# Fitting a nanobody to a GGDEF domain

A surface built largely from alanine and valine offers a binder little to grip, and the polar groups around it must trade water for new partners when they are buried. This site, on a GGDEF domain-containing protein from an unclassified Colwellia, posed both problems. The structures and binding changes described here were computational predictions, not observations.

Target sequence: MSCSLTGALNRIGLRKCFDQLTPTDLQNLSIIFLNIDNYQDLSPNYGQPMADKILQLFVGEINITCRSSDTLVRWNTEEFLLACPDTTLAQAVAVADKIRANIVDSAWPKGIQLSCSTGVAQMHDEDLNHFVARANKALYKAKNTGSNRTAAA

Starting nanobody: QVQLQESGGGVVGPGGSLRLACAFSGRVDFIDLMAWFRQTPGEERDFVAAISLKTGNTSYGDFVEGRFTITRDNAKNTVNLQMNFLKPEDTADYYCAAVQLDFDEPTEDYWGQGTQVTVSS

Predicted complex (target, then binder):
Amino acid sequence: MSCSLTGALNRIGLRKCFDQLTPTDLQNLSIIFLNIDNYQDLSPNYGQPMADKILQLFVGEINITCRSSDTLVRWNTEEFLLACPDTTLAQAVAVADKIRANIVDSAWPKGIQLSCSTGVAQMHDEDLNHFVARANKALYKAKNTGSNRTAAA
Amino acid sequence: QVQLQESGGGVVGPGGSLRLACAFSGRVDFIDLMAWFRQTPGEERDFVAAISLKTGNTSYGDFVEGRFTITRDNAKNTVNLQMNFLKPEDTADYYCAAVQLDFDEPTEDYWGQGTQVTVSS
């Protein structure tokens, strides 16, 4: 299952991918939850077609940075989750930092300056919902302490 | 190829402060990120803080809540963790780690031997 605008999986697609992972795949599974900072300002200021274009370009920047084994999921309007098999928590933090740096340094249409906030977690002995919730909590900590930063669970 | 040595651990009372240091040497040009983790016996390692050697960006574990600050001393090839307002739950072995990103196949992360922090109530 995928989002037609961005090509990213949806939550149902994530569940199916997760259910297919072997115990070896799960040994070092990390996720990066990403939120585009101030996305709600884009449509009023630049129109919905520009806001949609920003989403497409944002996904493109993530795909350039991640490995082919990583899976990108659109969680809701401006939130994405990157699932990173065979990736330790420290490695996932480094990837999140690289994504954020690339977003800040990119040239966006109309001179827009874009950033994102990220929350990172590594899989414990837990179900998928609890795993995602830990990364989401870290994401909201990042947003509440100034945005454009990474927090990890 | 990368050697890490932690120092600065010790015993303090609640609300106290400690400053941890991690000296790194060897093939340091390939390091993307330096990080601190902590671990109590029988538990998984918790992420504490990280600093990118490429961007200077910092990140923190959610339990840190503004109490810790990671900095880099470029002249000495060290990263420091200033730990303020320490709580008993901060008691752990603290480990320095170096991360080199390899998008074809990540190599083993480099880890120090650890330094003990004890916050006695």

Numbering runs sequentially along each chain, without an antibody scheme. The site centred on the target helix running from L89 to A101, flanked by loops and a strand at T150 to A152. The binder covered the helix with framework, CDR1 and CDR3 side chains, while its CDR2 hydrogen-bonded to target D97. Each round was built on, and compared with, the incumbent, the best design so far.

## The strand and the start of the helix

In round 1, editing the binder by S59Q+P106L was predicted to make it bind much less strongly. S59 in CDR2 had rested against target T150, while P106 in CDR3 had no lasting contact. The variant could not be placed reliably, so the cause stayed unclear: a longer polar side chain may have fitted poorly, or the loop may have needed its proline.

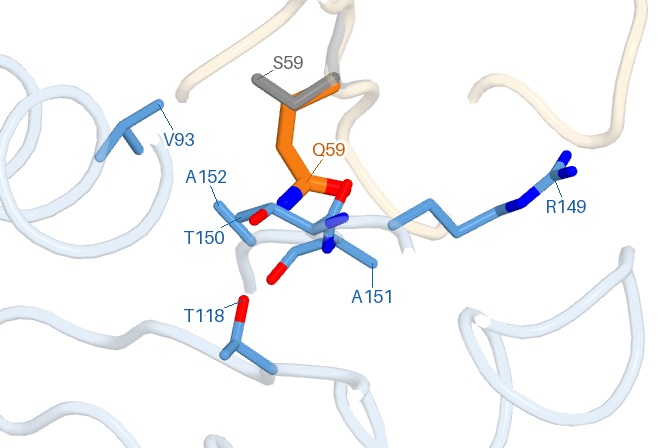
S59Q, overlaid on the earlier pose near target V93 and T150 to A152, with the old side chain gray, the new one orange and target residues blue. Here and below, any dashes link polar atoms that lie close in one sampled model; only those that persist from model to model count as bonds in the text.

In round 2, the M34V+D109E change helped predicted binding greatly. Position 34 in CDR1 stayed clear of the target. In CDR3, glutamate kept aspartate's hydrogen bonds to target T88 and Q91, but leaned against T88 instead of Q91. Its extra methylene may have eased the bonding geometry, although an internal effect of valine was also possible. Both replacements entered the incumbent.

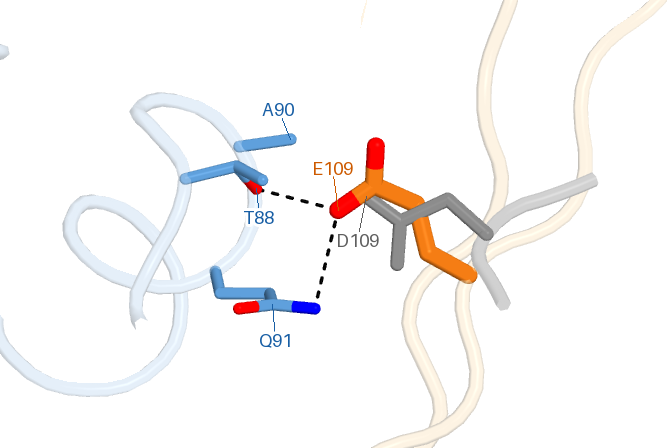
D109E beside target T88, A90 and Q91.

## The middle of the helix

Next to the incumbent, round 3's L33F+T107L variant was predicted to bind far worse. In CDR1, phenylalanine kept leucine's contacts with target V93 and A94 and also reached D97. CDR3 position 107 still lay against target Q91 and added a backbone hydrogen bond to it. However, binder S52 lost its bond to D97 as S59 gained one, and binder L101 left target V95. The added bulk may have shifted the fit.

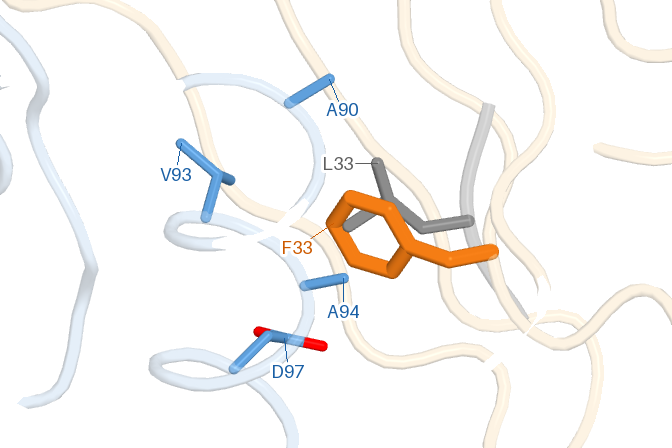
L33F beside target A90, V93, A94 and D97.

As a result of T55E+N57S in round 4, predicted affinity decreased. In the incumbent, both CDR2 residues only grazed the target around D97. E55 settled against target A101 and S57 remained marginal, while binder S52 lost its bond to D97. Repulsion between the new carboxylate and D97 was a plausible cause.

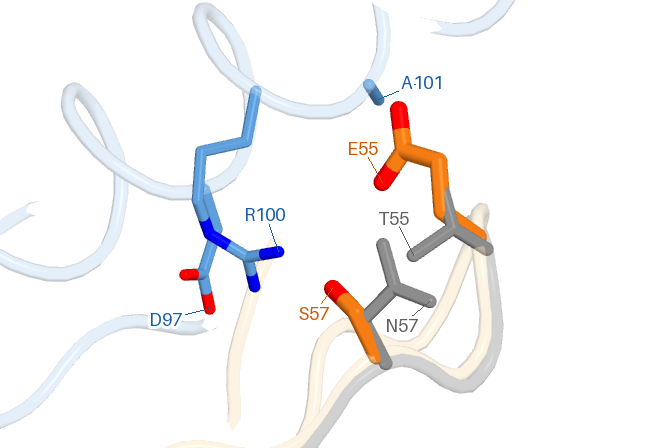
T55E and N57S near target D97, R100 and A101.

Round 5 looked at L33Y+E109G, and the prediction was a large reduction in binding. Tyrosine put a bulky, polar-tipped ring where leucine had met target V93 and A94, and glycine removed the side chain that bonded to T88 and Q91. Either could have explained why no dependable pose emerged.

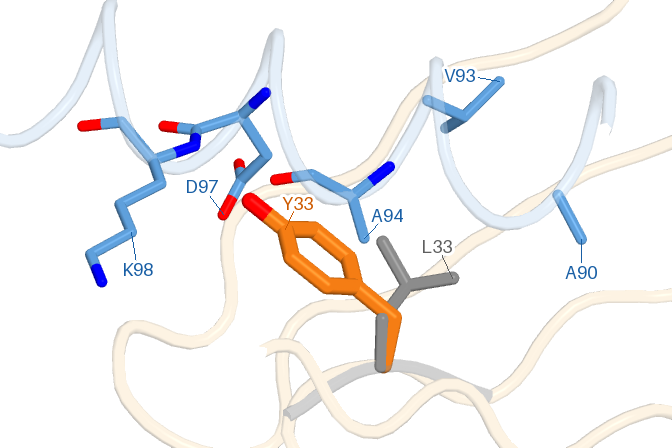
L33Y, overlaid on the earlier pose near target V93, A94 and D97.

## CDR2 and its neighbours on the target

With N57D+E105F, the round 6 binder was expected to hold the target far less strongly. N57 had brushed target D97 and R100; aspartate brushed only R100, without forming a salt bridge. In CDR3, phenylalanine gave up E105's faint contact with target R67. Binder S52 again lost its bond to D97, which, as in round 4, suggested that extra acid in CDR2 suited the target's aspartate poorly.

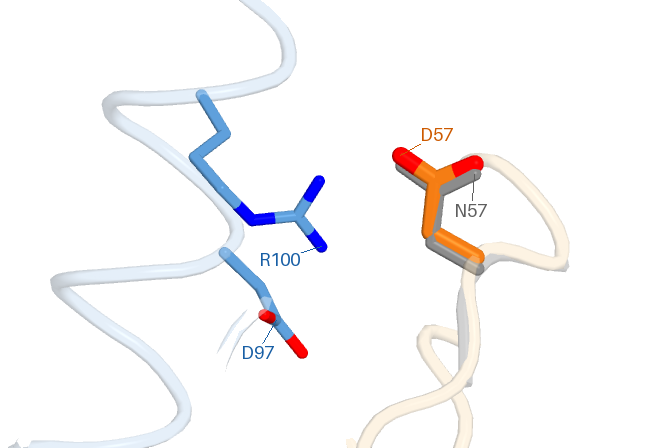
N57D near target D97 and R100.

Round 7's S52A+T55S change was about neutral for predicted binding. Alanine still touched target D97 but had no hydroxyl to donate, while S55 formed a hydrogen bond where threonine had been marginal. One donor apparently stood in for another. The incumbent stayed.

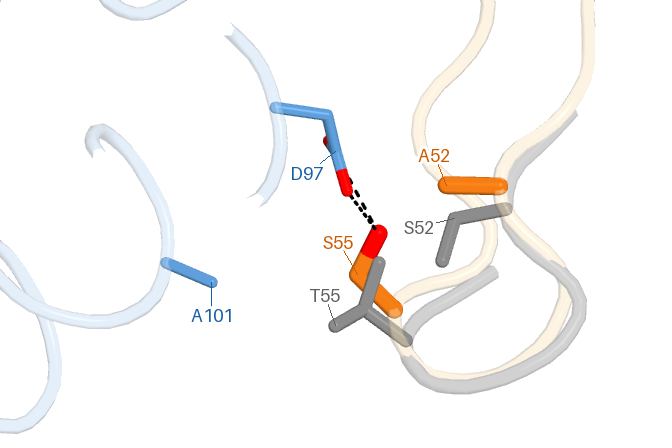
S52A and T55S near target D97 and A101.

Beside the incumbent, the N57S+F103P variant of round 8 bound about equally well in the model. Serine turned asparagine's glancing contact into a hydrogen bond with target R100, while proline in CDR3 lost phenylalanine's light touch on target K98. The effects may have been small or may have cancelled. Neither replacement was kept.

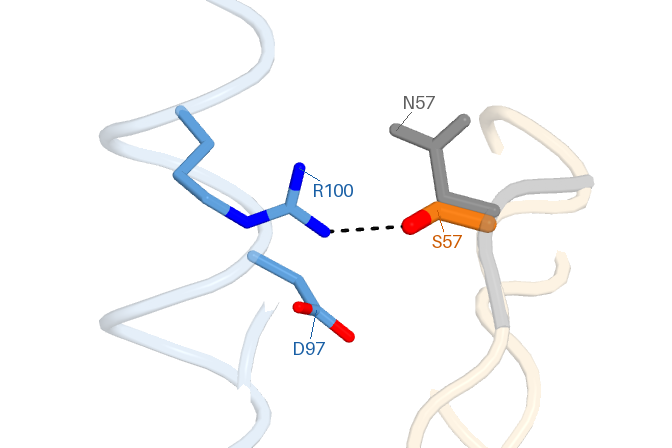
N57S near target D97 and R100.

## Between helix and strand

Following S59V+V99L in round 9, computed affinity fell sharply, and the model found no convincing complex. Binder S59 had contacted target T150, and V99 in CDR3 had fitted against A90, Q91 and A94. Leucine may have been too long for that close approach to the helix, but its effect could not be separated from valine's.

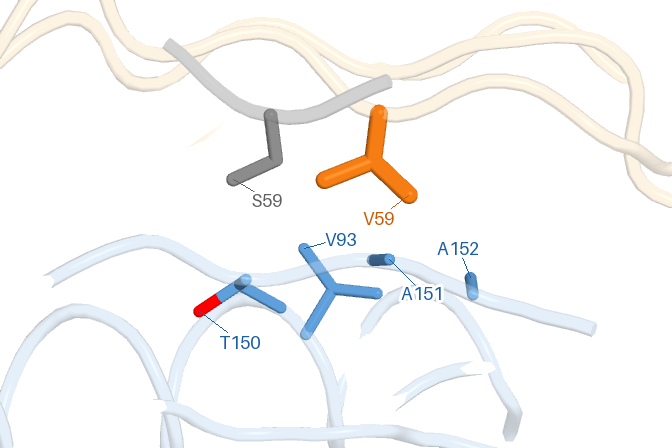
S59V beside target V93 and T150 to A152.

Round 10 examined S59I+T107A, which was predicted to enhance binding. Isoleucine extended serine's contact with target T150 to V93 and A151, plausibly filling a nonpolar gap between helix and strand. Alanine still lay against target Q91. Elsewhere, binder F47 lost contact with V93, and D104 in CDR3 gained hydrogen bonds to the side chain and backbone of target S68. The pair shared the credit and was carried forward.

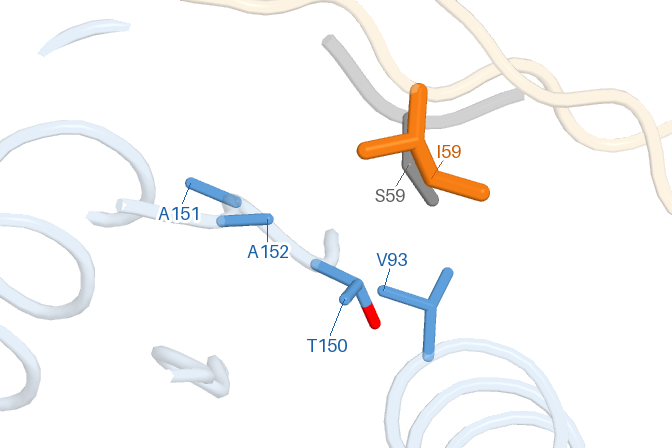
S59I beside target V93 and T150 to A152.

## The polar edges

When edited by D104G+E109K in round 11, the binder was predicted to bind much more weakly, and its pose became uncertain. Glycine removed the carboxylate that had engaged target S68. Lysine reversed the charge facing target T88 and Q91, offering a donor where an acceptor had been. Both polar anchors of CDR3 were thus altered at once.

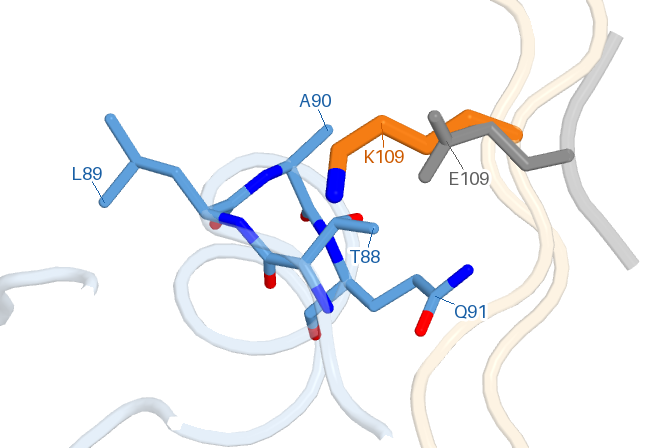
E109K, overlaid on the earlier pose near target T88 to Q91.

The L33P+E109Q change in round 12 hurt predicted binding badly, again leaving no trustworthy pose. Proline shortened the side chain that had covered target V93 and A94 and constrained the backbone. Glutamine kept the reach needed for T88 and Q91 but lacked the charge. Proline alone might have caused the loss, so the need for that charge remained unproven.

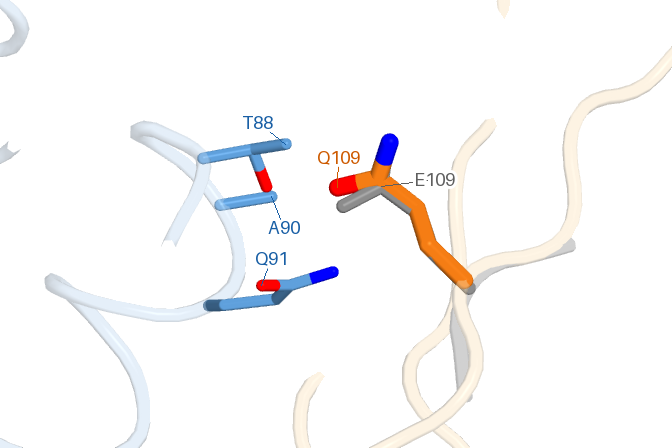
E109Q, overlaid on the earlier pose near target T88, A90 and Q91.

Relative to the incumbent, round 13's N57S+E108D variant was predicted to bind better. Binder N57 by then hydrogen-bonded to target D97; serine kept that bond and added one to R100, as suits a hydroxyl that can both donate and accept. CDR3 position 108 had no persistent target contact either way. Since N57S had also appeared in worse and unchanged variants, its value may have depended on context, or D108 may have helped indirectly. Both replacements were adopted.

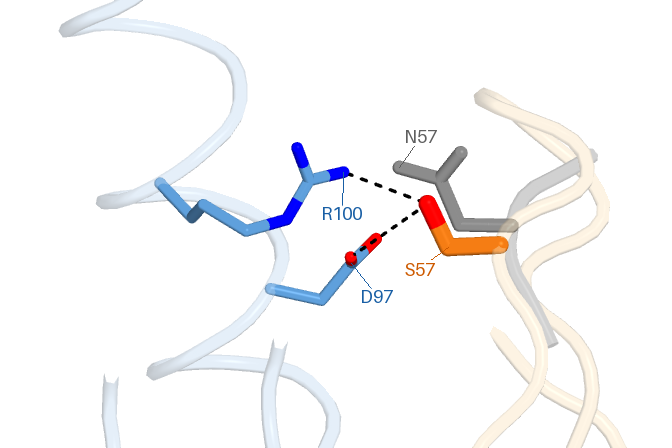
N57S with target D97 and R100.

## The strand and CDR3

With I59F+E105D in round 14, predicted affinity dropped steeply. Phenylalanine kept target V93 and T150 but traded A151 for D97, which binder T55 also pressed against. Position 105 still only skimmed target R67, and binder D104 lost its bond to the S68 side chain. The ring may have been too large for the gap, or D105 may have disturbed CDR3.

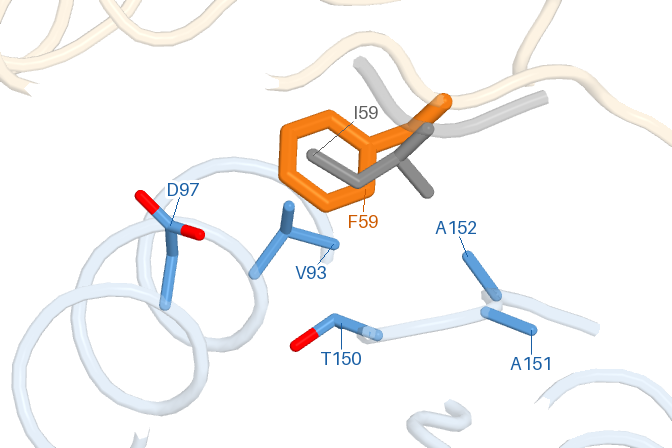
I59F beside target V93, D97 and T150 to A152.

Round 15 considered P106V+E109S, and the computed verdict was much weaker binding. Serine bonded to target Q91 but no longer reached T88. Valine kept proline's slight contact with target R67 but not with D86. Although binder A107 gained a backbone bond to Q91, D104 lost its hold on target S68. Shortening residue 109 and loosening the loop may both have contributed.

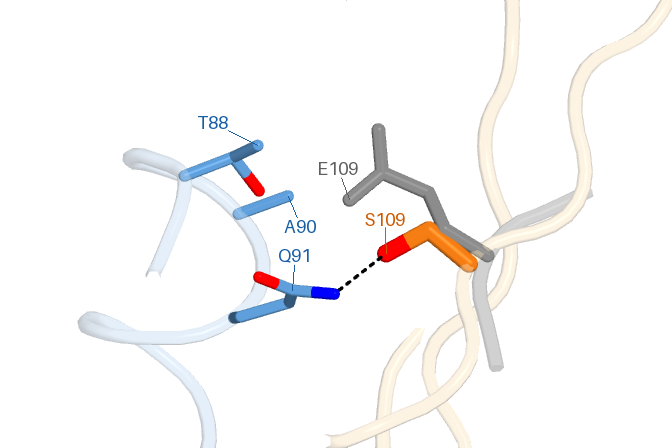
E109S beside target T88, A90 and Q91.

## What this target wanted

The best design came from round 13 and carried M34V+N57S+S59I+T107A+E108D+D109E. It was predicted to bind far better than the start, with a confidently modelled interface.

Final nanobody: QVQLQESGGGVVGPGGSLRLACAFSGRVDFIDLVAWFRQTPGEERDFVAAISLKTGSTIYGDFVEGRFTITRDNAKNTVNLQMNFLKPEDTADYYCAAVQLDFDEPADEYWGQGTQVTVSS

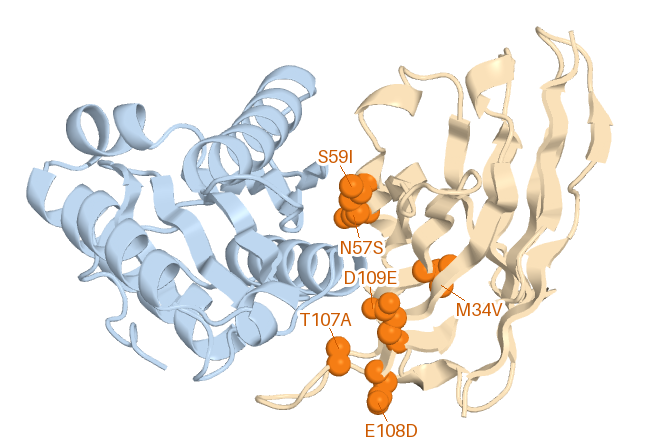
The final complex, with the target pale blue, the binder pale orange and side chains that differ from the start as orange spheres.

Because replacements came in pairs, the preferences at single positions were inferences. The predictions favored moderately sized aliphatic side chains over the target helix: binder L33 on V93 and A94, V99 on A90, Q91 and A94, L101 on A94, V95 and K98, and I59 between V93 and the strand. A small A107 sufficed beside target Q91. The framework, untested at these positions, supplied F37 against target A90, F47 against L89 and A152, and a salt bridge from D62 to K141.

Around this core, the predictions favored small hydroxyl side chains at binder 52, 55 and 57 for target D97 and R100, aspartate at 104 for S68, and glutamate at 109 for T88 and Q91. Variants fared poorly when they carried aromatic rings at 33 or 59, proline at 33, leucine at 99 or 107, or acids at 55 or 57, and when they gave up P106 or the carboxylate at 109.